A lone tryptophan sits in a loop of the target, a PDZ domain-containing protein from Spirurina, on a surface that mixes hydrophobic and charged side chains. The binder is a nanobody of 125 residues, whose framework supports three binding loops, CDR1 to CDR3.

Target sequence: MQKRLLFLSFWRPTADPAQFSYSQDPEEVQLTKGSLGVGLALDGGRGSVFGDRPIVVKRIFEGGSAARSGRVKVGDQVLAIDGIDVTGMSYLEATKTLRSRPQGPITMIIRSRLL

Starting nanobody: QVQLVESGGGSVQAGGSLRLSCAASGNTSNLDLMGWFRQGPGKEREGVASIDLDLRIRYYTDSVKGRFTISQDNAKNTIYLQMNSLKPEDTAMYFCAGRVLTEIAPFEYEKTIYWGRGTQVTVSS

Backbone model:
Amino acid sequence: MQKRLLFLSFWRPTADPAQFSYSQDPEEVQLTKGSLGVGLALDGGRGSVFGDRPIVVKRIFEGGSAARSGRVKVGDQVLAIDGIDVTGMSYLEATKTLRSRPQGPITMIIRSRLL
Amino acid sequence: QVQLVESGGGSVQAGGSLRLSCAASGNTSNLDLMGWFRQGPGKEREGVASIDLDLRIRYYTDSVKGRFTISQDNAKNTIYLQMNSLKPEDTAMYFCAGRVLTEIAPFEYEKTIYWGRGTQVTVSS
Repeated sequence: MQKRLLFLSFWRPTADPAQFSYSQDPEEVQLTKGSLGVGLALDGGRGSVFGDRPIVVKRIFEGGSAARSGRVKVGDQVLAIDGIDVTGMSYLEATKTLRSRPQGPITMIIRSRLL
Repeated sequence: QVQLVESGGGSVQAGGSLRLSCAASGNTSNLDLMGWFRQGPGKEREGVASIDLDLRIRYYTDSVKGRFTISQDNAKNTIYLQMNSLKPEDTAMYFCAGRVLTEIAPFEYEKTIYWGRGTQVTVSS
């Protein structure tokens, strides 16, 4: 068993004033969930190492469904998945919500990160 | 395994500037967070600045805001710490740290922290 000290579990930095802006109105986007999922990873959420934060798209995997769609990008905030409000969820809850969706179309409500 | 190598430390007079570099090598594909910590004489190690390598969000401890800037060079797996308006209180050994995420189960990630050996920064009055 590797002994670890979580990198930021004891460090609570303050963020700079707003580093990014976001689209004013949420938008609806449709992705496709295949047998290997949608090809993206989420981050943030309630109780994150940097405090309570929005659920955001952290990574879009090359060759995956989300990447091919071009409908989302790293940094976008996710507000809902198939009508399920994720804005109060932890990272784990939001990820489980996305993973539980049936194969086929998934509708997400997002705010695009502008800068 | 990930290796982190710091450089750029040294001695300067108060008010001066230094730029630290930390190059990451090895299996860096799941390296998602990098940052700088420092440890002054008789003090515990404290966080200074970090950057989320995916989201490009930068974080700073209050005492360095406006004076220090963290940045990254994606092509070189390298982060930098530009330190301006240095004060004697900034004297410390500066350590680079990096976090790697490894999926161990659905929705569960093991977080492994790698540390550099450190580079000394000394600011004289």

Numbering runs sequentially along each chain and follows no antibody scheme. Every complex here is modelled, and every binding outcome is predicted rather than measured. Each round edits the working design, the best so far, and is judged against it.

## Round 1: Y109L

Problem: Is the Y109L variant predicted to be a stronger binder than the starting design, or a weaker one?

Solution: A far stronger one, and it becomes the working design. In CDR3, Tyr109 lay against the target's Tyr91. The pose shifts, and Leu109 meets target Ala41, Arg59 and Phe61. A compact hydrophobic side chain probably suits that patch, though the wider rearrangement may contribute.

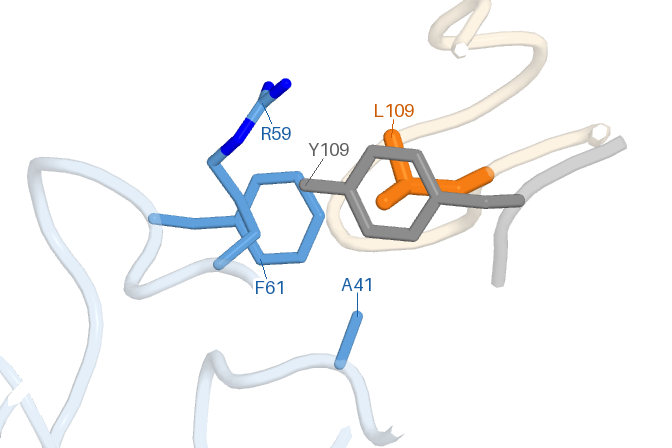
Y109L, with the old binder laid onto the new pose, shows the old side chain in gray, the new in orange, and target Ala41, Arg59 and Phe61 in blue. Dashes in these pictures mark polar contacts in a single prediction; the description keeps to bonds found in a majority of the models.

## Round 2: R99K and L109N

Problem: Is the variant with R99K and L109N predicted to improve on the working design?

Solution: No, it is a large step backward, and is dropped. In CDR3, Arg99 formed a salt bridge with target Asp43, while Leu109 covered a largely hydrophobic patch. The variant cannot be placed reliably, so its contacts are unknown. Lysine's shorter reach, asparagine's polarity or both could be responsible.

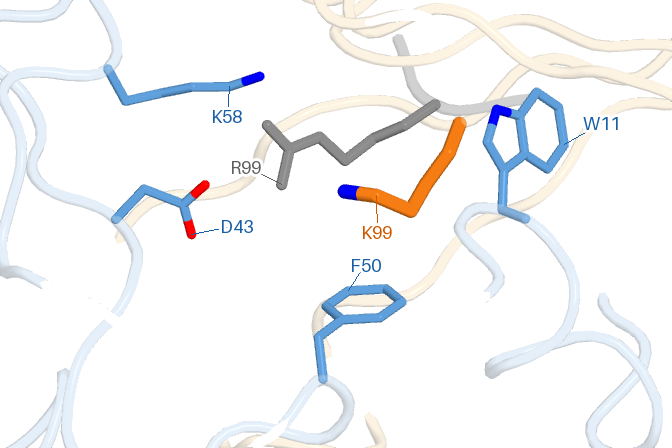
R99K is shown with target Trp11, Asp43, Phe50 and Lys58.

## Round 3: L33M, F107D and K111M

Problem: How do L33M, F107D and K111M affect the predicted favourability of binding?

Solution: It goes up, and all three are kept. In CDR3, Phe107 touched target Leu36, Gly39, Phe61 and Gly64. Asp107 instead hydrogen-bonds to the backbone of target Val38, Gly39 and Leu40. PDZ domains typically cradle a peptide's terminal carboxylate in such a loop, and aspartate plausibly mimics it.

The binder's Met111 gives up lysine's salt bridge to target Asp43 and hydrogen bond to Leu42, but rests against Asp43 and Tyr91. In CDR1, Met33 keeps target Phe50 and adds Arg53. This round cannot apportion the credit.

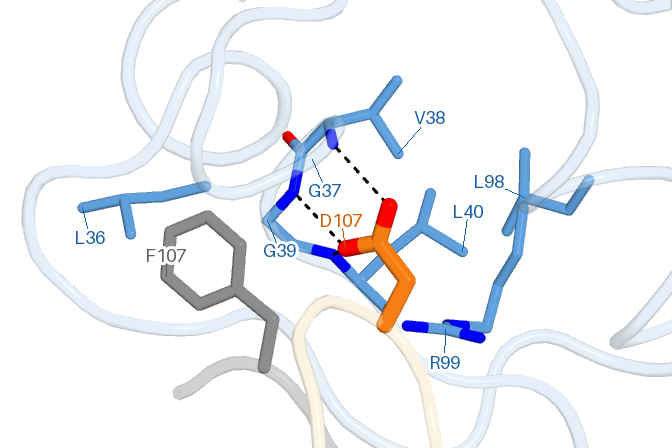
F107D, with the old binder laid onto the new pose, is shown beside target Leu36 through Leu40.

## Round 4: R99H

Problem: With R99H, is modelled binding tightened or loosened?

Solution: Greatly loosened, by the look of it, so arginine stays. The binder's His99 still touches target Phe50 but loses the salt bridge to Asp43. Histidine is shorter and mostly uncharged, which suggests that this charge pairing outweighs any repulsion from the target's nearby Arg53 and Lys58.

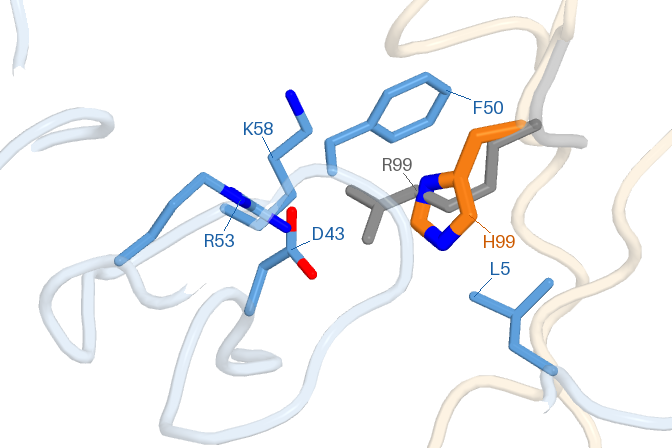
R99H is shown with target Asp43, Phe50, Arg53 and Lys58.

## Round 5: N30Q

Problem: Is N30Q expected to be deleterious to binding?

Solution: No, it is about neutral, and is not kept. In CDR1, Asn30 only grazed target Arg59, whereas the longer Gln30 hydrogen-bonds to it. Such a bond may do little more than replace one with water.

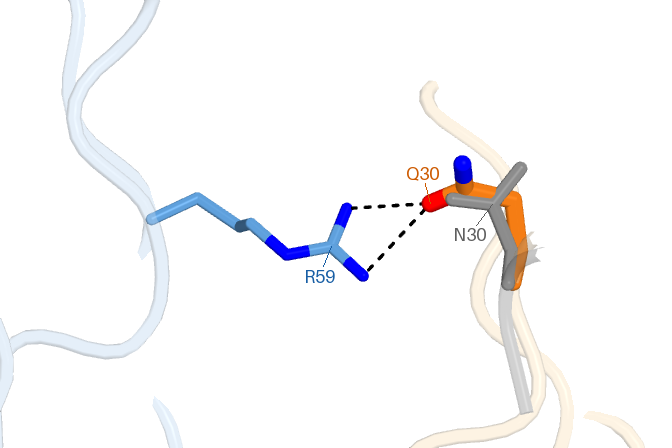
N30Q is shown with target Arg59.

## Round 6: A97M

Problem: Does A97M weaken or strengthen predicted binding?

Solution: Neither; it holds steady, and Ala97 remains. At the base of CDR3, both side chains touch target Phe50. With methionine, framework Phe37 loses its own contact with that ring, so the extra bulk may merely trade one contact for another.

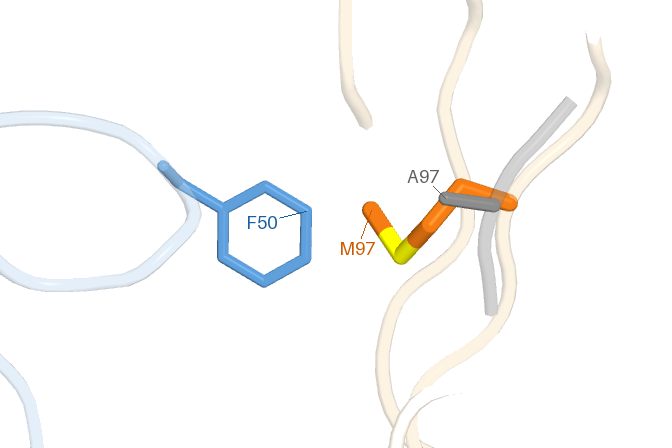
A97M is shown with target Phe50.

## Round 7: R58I

Problem: Is the R58I variant modelled as a stronger binder than the working design, or a weaker one?

Solution: Neither; it is about equivalent, and is set aside. This CDR2 position bonds to target Gln19 through its backbone either way, and Ile58 adds a backbone bond to target Asp16. Reliance on the main chain may explain why the side chain matters little.

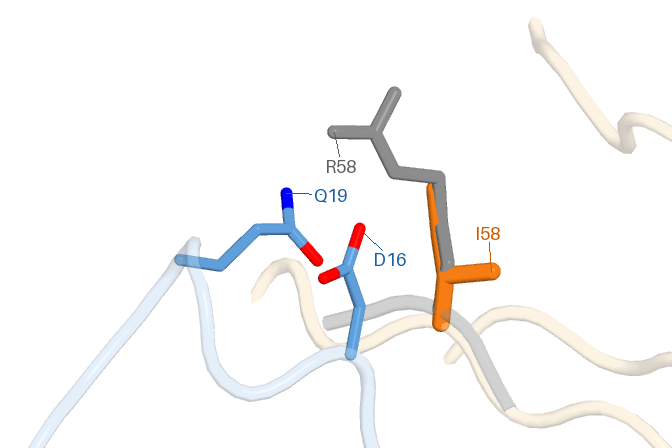
R58I is shown with target Asp16 and Gln19.

## Round 8: D54V and L55M

Problem: Are D54V and L55M together a predicted improvement?

Solution: No, the result is roughly equal, and neither is kept. In CDR2, Val54 loses aspartate's salt bridge to target Arg59, while Met55 retains target Val74 and adds Arg113. The binder's Asn30, Leu101 and Glu103 now engage Arg59, perhaps compensating.

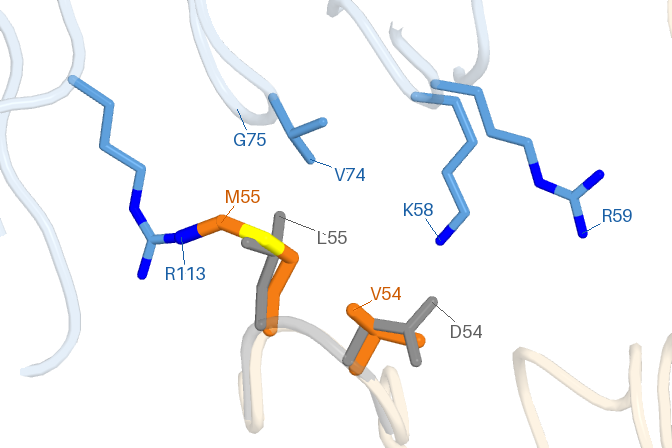
D54V and L55M are shown with target Lys58, Arg59, Val74 and Arg113.

## Round 9: D54N and L109F

Problem: What do D54N and L109F do to the computed favourability of binding?

Solution: It falls sharply, and both are discarded. The binder's Asn54 loses the bridge to target Arg59. Its Phe109 keeps leucine's contacts with target Ala41 and Tyr91 and adds Arg59, but CDR3 neighbours let go of target Leu36, Lys58 and Phe61. Since losing Asp54 was tolerated in round 8, crowding by the ring seems the likelier cause, although neither edit is isolated.

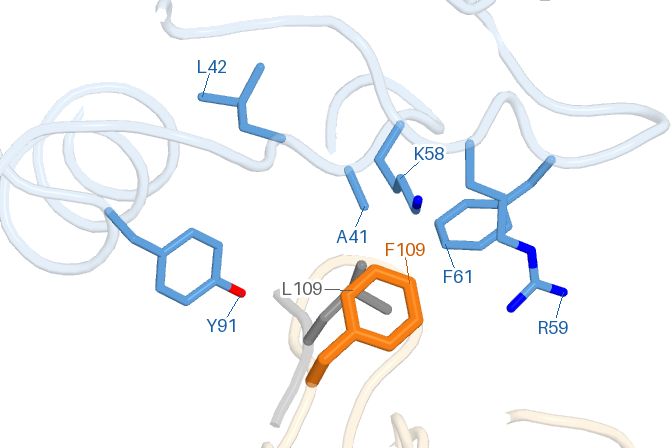
L109F is shown with target Ala41, Arg59, Phe61 and Tyr91.

## Round 10: E103L and E108F

Problem: With E103L and E108F, is predicted binding tightened or loosened?

Solution: Tightened, it appears, and both CDR3 edits are carried forward. Leu103 lies against target Phe61, as glutamate did, but is a more natural partner for a ring. Phe108 gives up a salt bridge with the target's Arg99, still touches that residue and Thr95, and adds Tyr91 and Leu92 on the same helix. Burying more hydrophobic surface probably helps, through either edit or both.

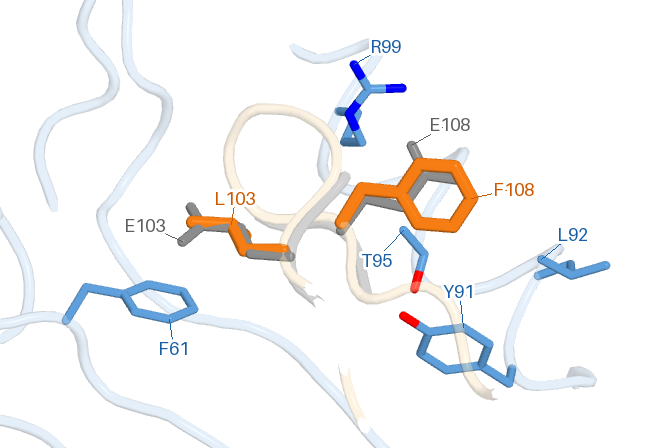
E103L and E108F are shown with target Phe61, Tyr91, Leu92, Thr95 and Arg99.

## Round 11: D107F

Problem: Is D107F predicted to be deleterious to binding?

Solution: Yes, severely, so Asp107 stays. The restored phenylalanine covers target Leu36 through Gly39 and Phe61, but cannot make aspartate's hydrogen bonds. The binder's Phe108 also loses target Tyr91 and Leu92. This single reversal isolates the value of Asp107, and suggests that the loop needs hydrogen-bond acceptors more than bulk.

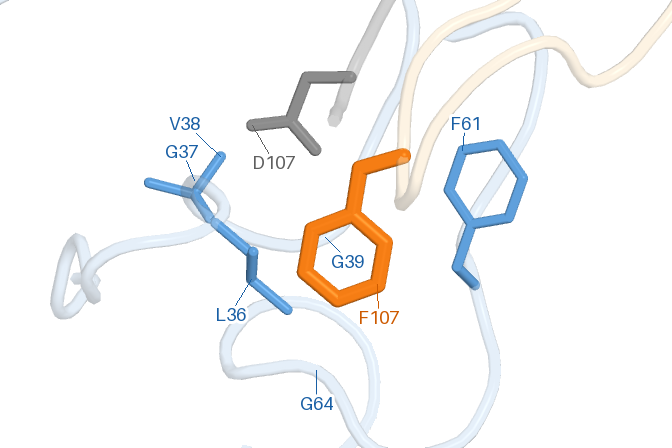
D107F, with the old binder laid onto the new pose, is shown with target Leu36 through Gly39 and Phe61.

## Round 12: I113V

Problem: Does I113V weaken or strengthen modelled binding?

Solution: Neither; it is steady, and Ile113 remains. Both side chains reach target Val49 from the end of CDR3, so isoleucine's extra carbon appears dispensable.

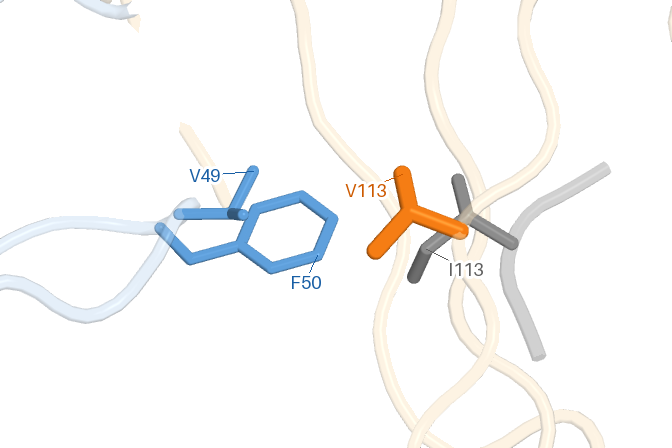
I113V is shown with target Val49 and Phe50.

## Round 13: L55Q and R56K

Problem: Do L55Q and R56K give a stronger predicted binder, or a weaker one?

Solution: Neither; it is comparable, and the working design stands. In CDR2, Gln55 replaces leucine's packing against target Arg113 with a hydrogen bond, apparently an even exchange. Lys56, like arginine, only brushes target Gln19. The binder's Asp54 loses its bridge to target Lys58 without evident cost.

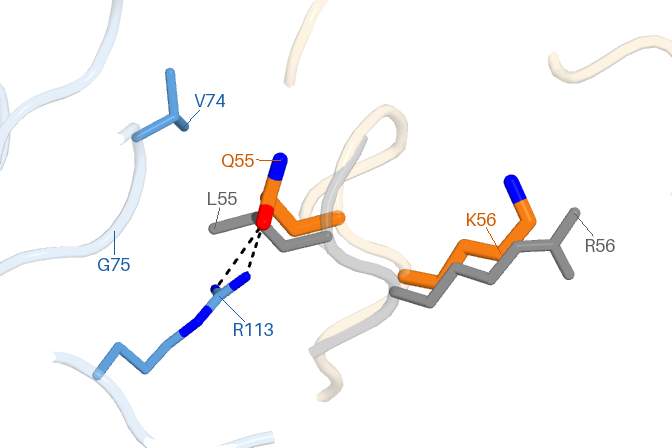
L55Q and R56K are shown with target Val74, Gly75 and Arg113.

## Round 14: Y59F, D107L and M111Y

Problem: Are Y59F, D107L and M111Y expected to improve on the working design?

Solution: No, they are a major setback, and none is kept. The binder's Leu107 bonds through its backbone to target Leu40 and Arg99, but its side chain offers the loop no hydrogen bonds. In CDR2, Phe59 keeps target Arg53 but loses Pro13 and Ala15. In CDR3, Tyr111 leaves target Asp43 and Tyr91 and scarcely reaches Val49. Removing Asp107 is a likely cause, though the other losses may add to it.

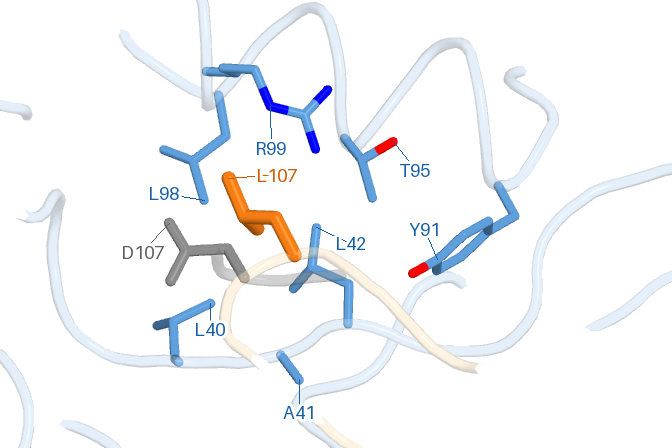
D107L is shown with target Leu40, Leu98 and Arg99.

## Round 15: D54E, R58I and D107T

Problem: How does the predicted favourability of binding respond to D54E, R58I and D107T?

Solution: It drops steeply, and all three are rejected. In CDR2, Glu54 preserves the salt bridges to target Lys58 and Arg59, and Ile58 preserves the backbone bond to target Gln19. The binder's Thr107 touches target Leu40 but loses the hydrogen bonds to the loop. Suspicion falls mainly there: a small, uncharged polar side chain seems no substitute for a carboxylate.

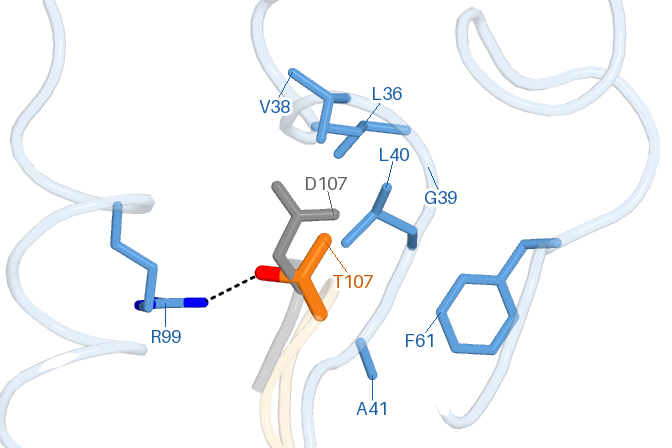
D107T is shown with target Val38, Gly39 and Leu40.

## Round 16: M33A

Problem: With M33A, is computed binding tightened or loosened?

Solution: Seemingly neither, and Met33 remains. In CDR1, Ala33 still touches target Phe50 but no longer reaches Arg53. The binder's Ser50 gains a hydrogen bond to that arginine, possibly offsetting the loss.

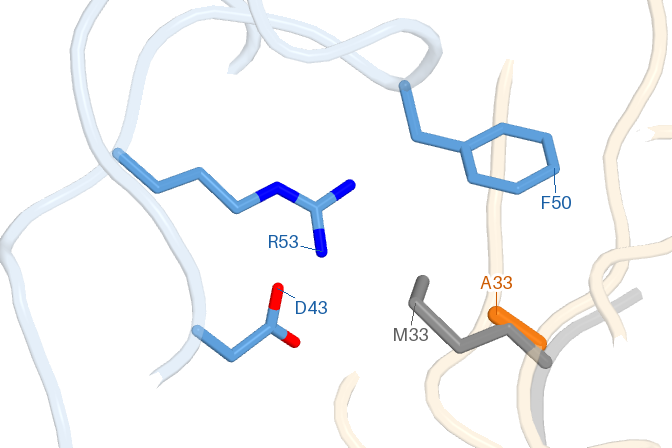
M33A is shown with target Asp43, Phe50 and Arg53.

## What the target wants

The best design comes from round 10 and is predicted to bind far better than the start. It carries L33M, E103L, F107D, E108F, Y109L and K111M, and its interface is modelled with confidence.

Final nanobody: QVQLVESGGGSVQAGGSLRLSCAASGNTSNLDMMGWFRQGPGKEREGVASIDLDLRIRYYTDSVKGRFTISQDNAKNTIYLQMNSLKPEDTAMYFCAGRVLTLIAPDFLEMTIYWGRGTQVTVSS

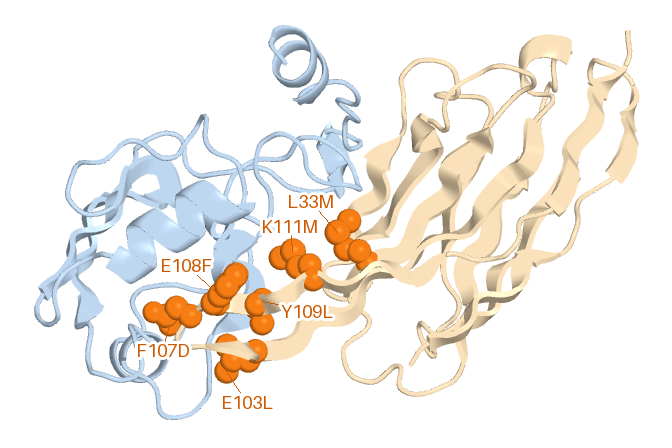
The whole final complex shows the target in pale blue and the binder in pale orange, with side chains that differ from the start as orange spheres.

The predictions favour a CDR3 with two charged anchors: Asp107 against the backbone of target Val38, Gly39 and Leu40, and the binder's Arg99 paired with target Asp43. Around them they favour hydrophobic side chains, most clearly a compact Leu109 on target Ala41. Leu103 on target Phe61, Phe108 along the target's helix and Met111 beside target Tyr91 fit this pattern, though each is supported only in combination.

The modelled interface tolerates the substitutions tried at binder positions 30, 33, 55, 56, 58, 97 and 113, and the salt bridging of binder Asp54 appears replaceable. An extra hydrogen bond at such positions brings no clear predicted gain.

The predictions argue against phenylalanine at binder position 107 and histidine at 99, and prefer leucine to tyrosine at 109. Less directly, combined edits also warn against leucine or threonine at 107, lysine at 99, and asparagine or phenylalanine at 109.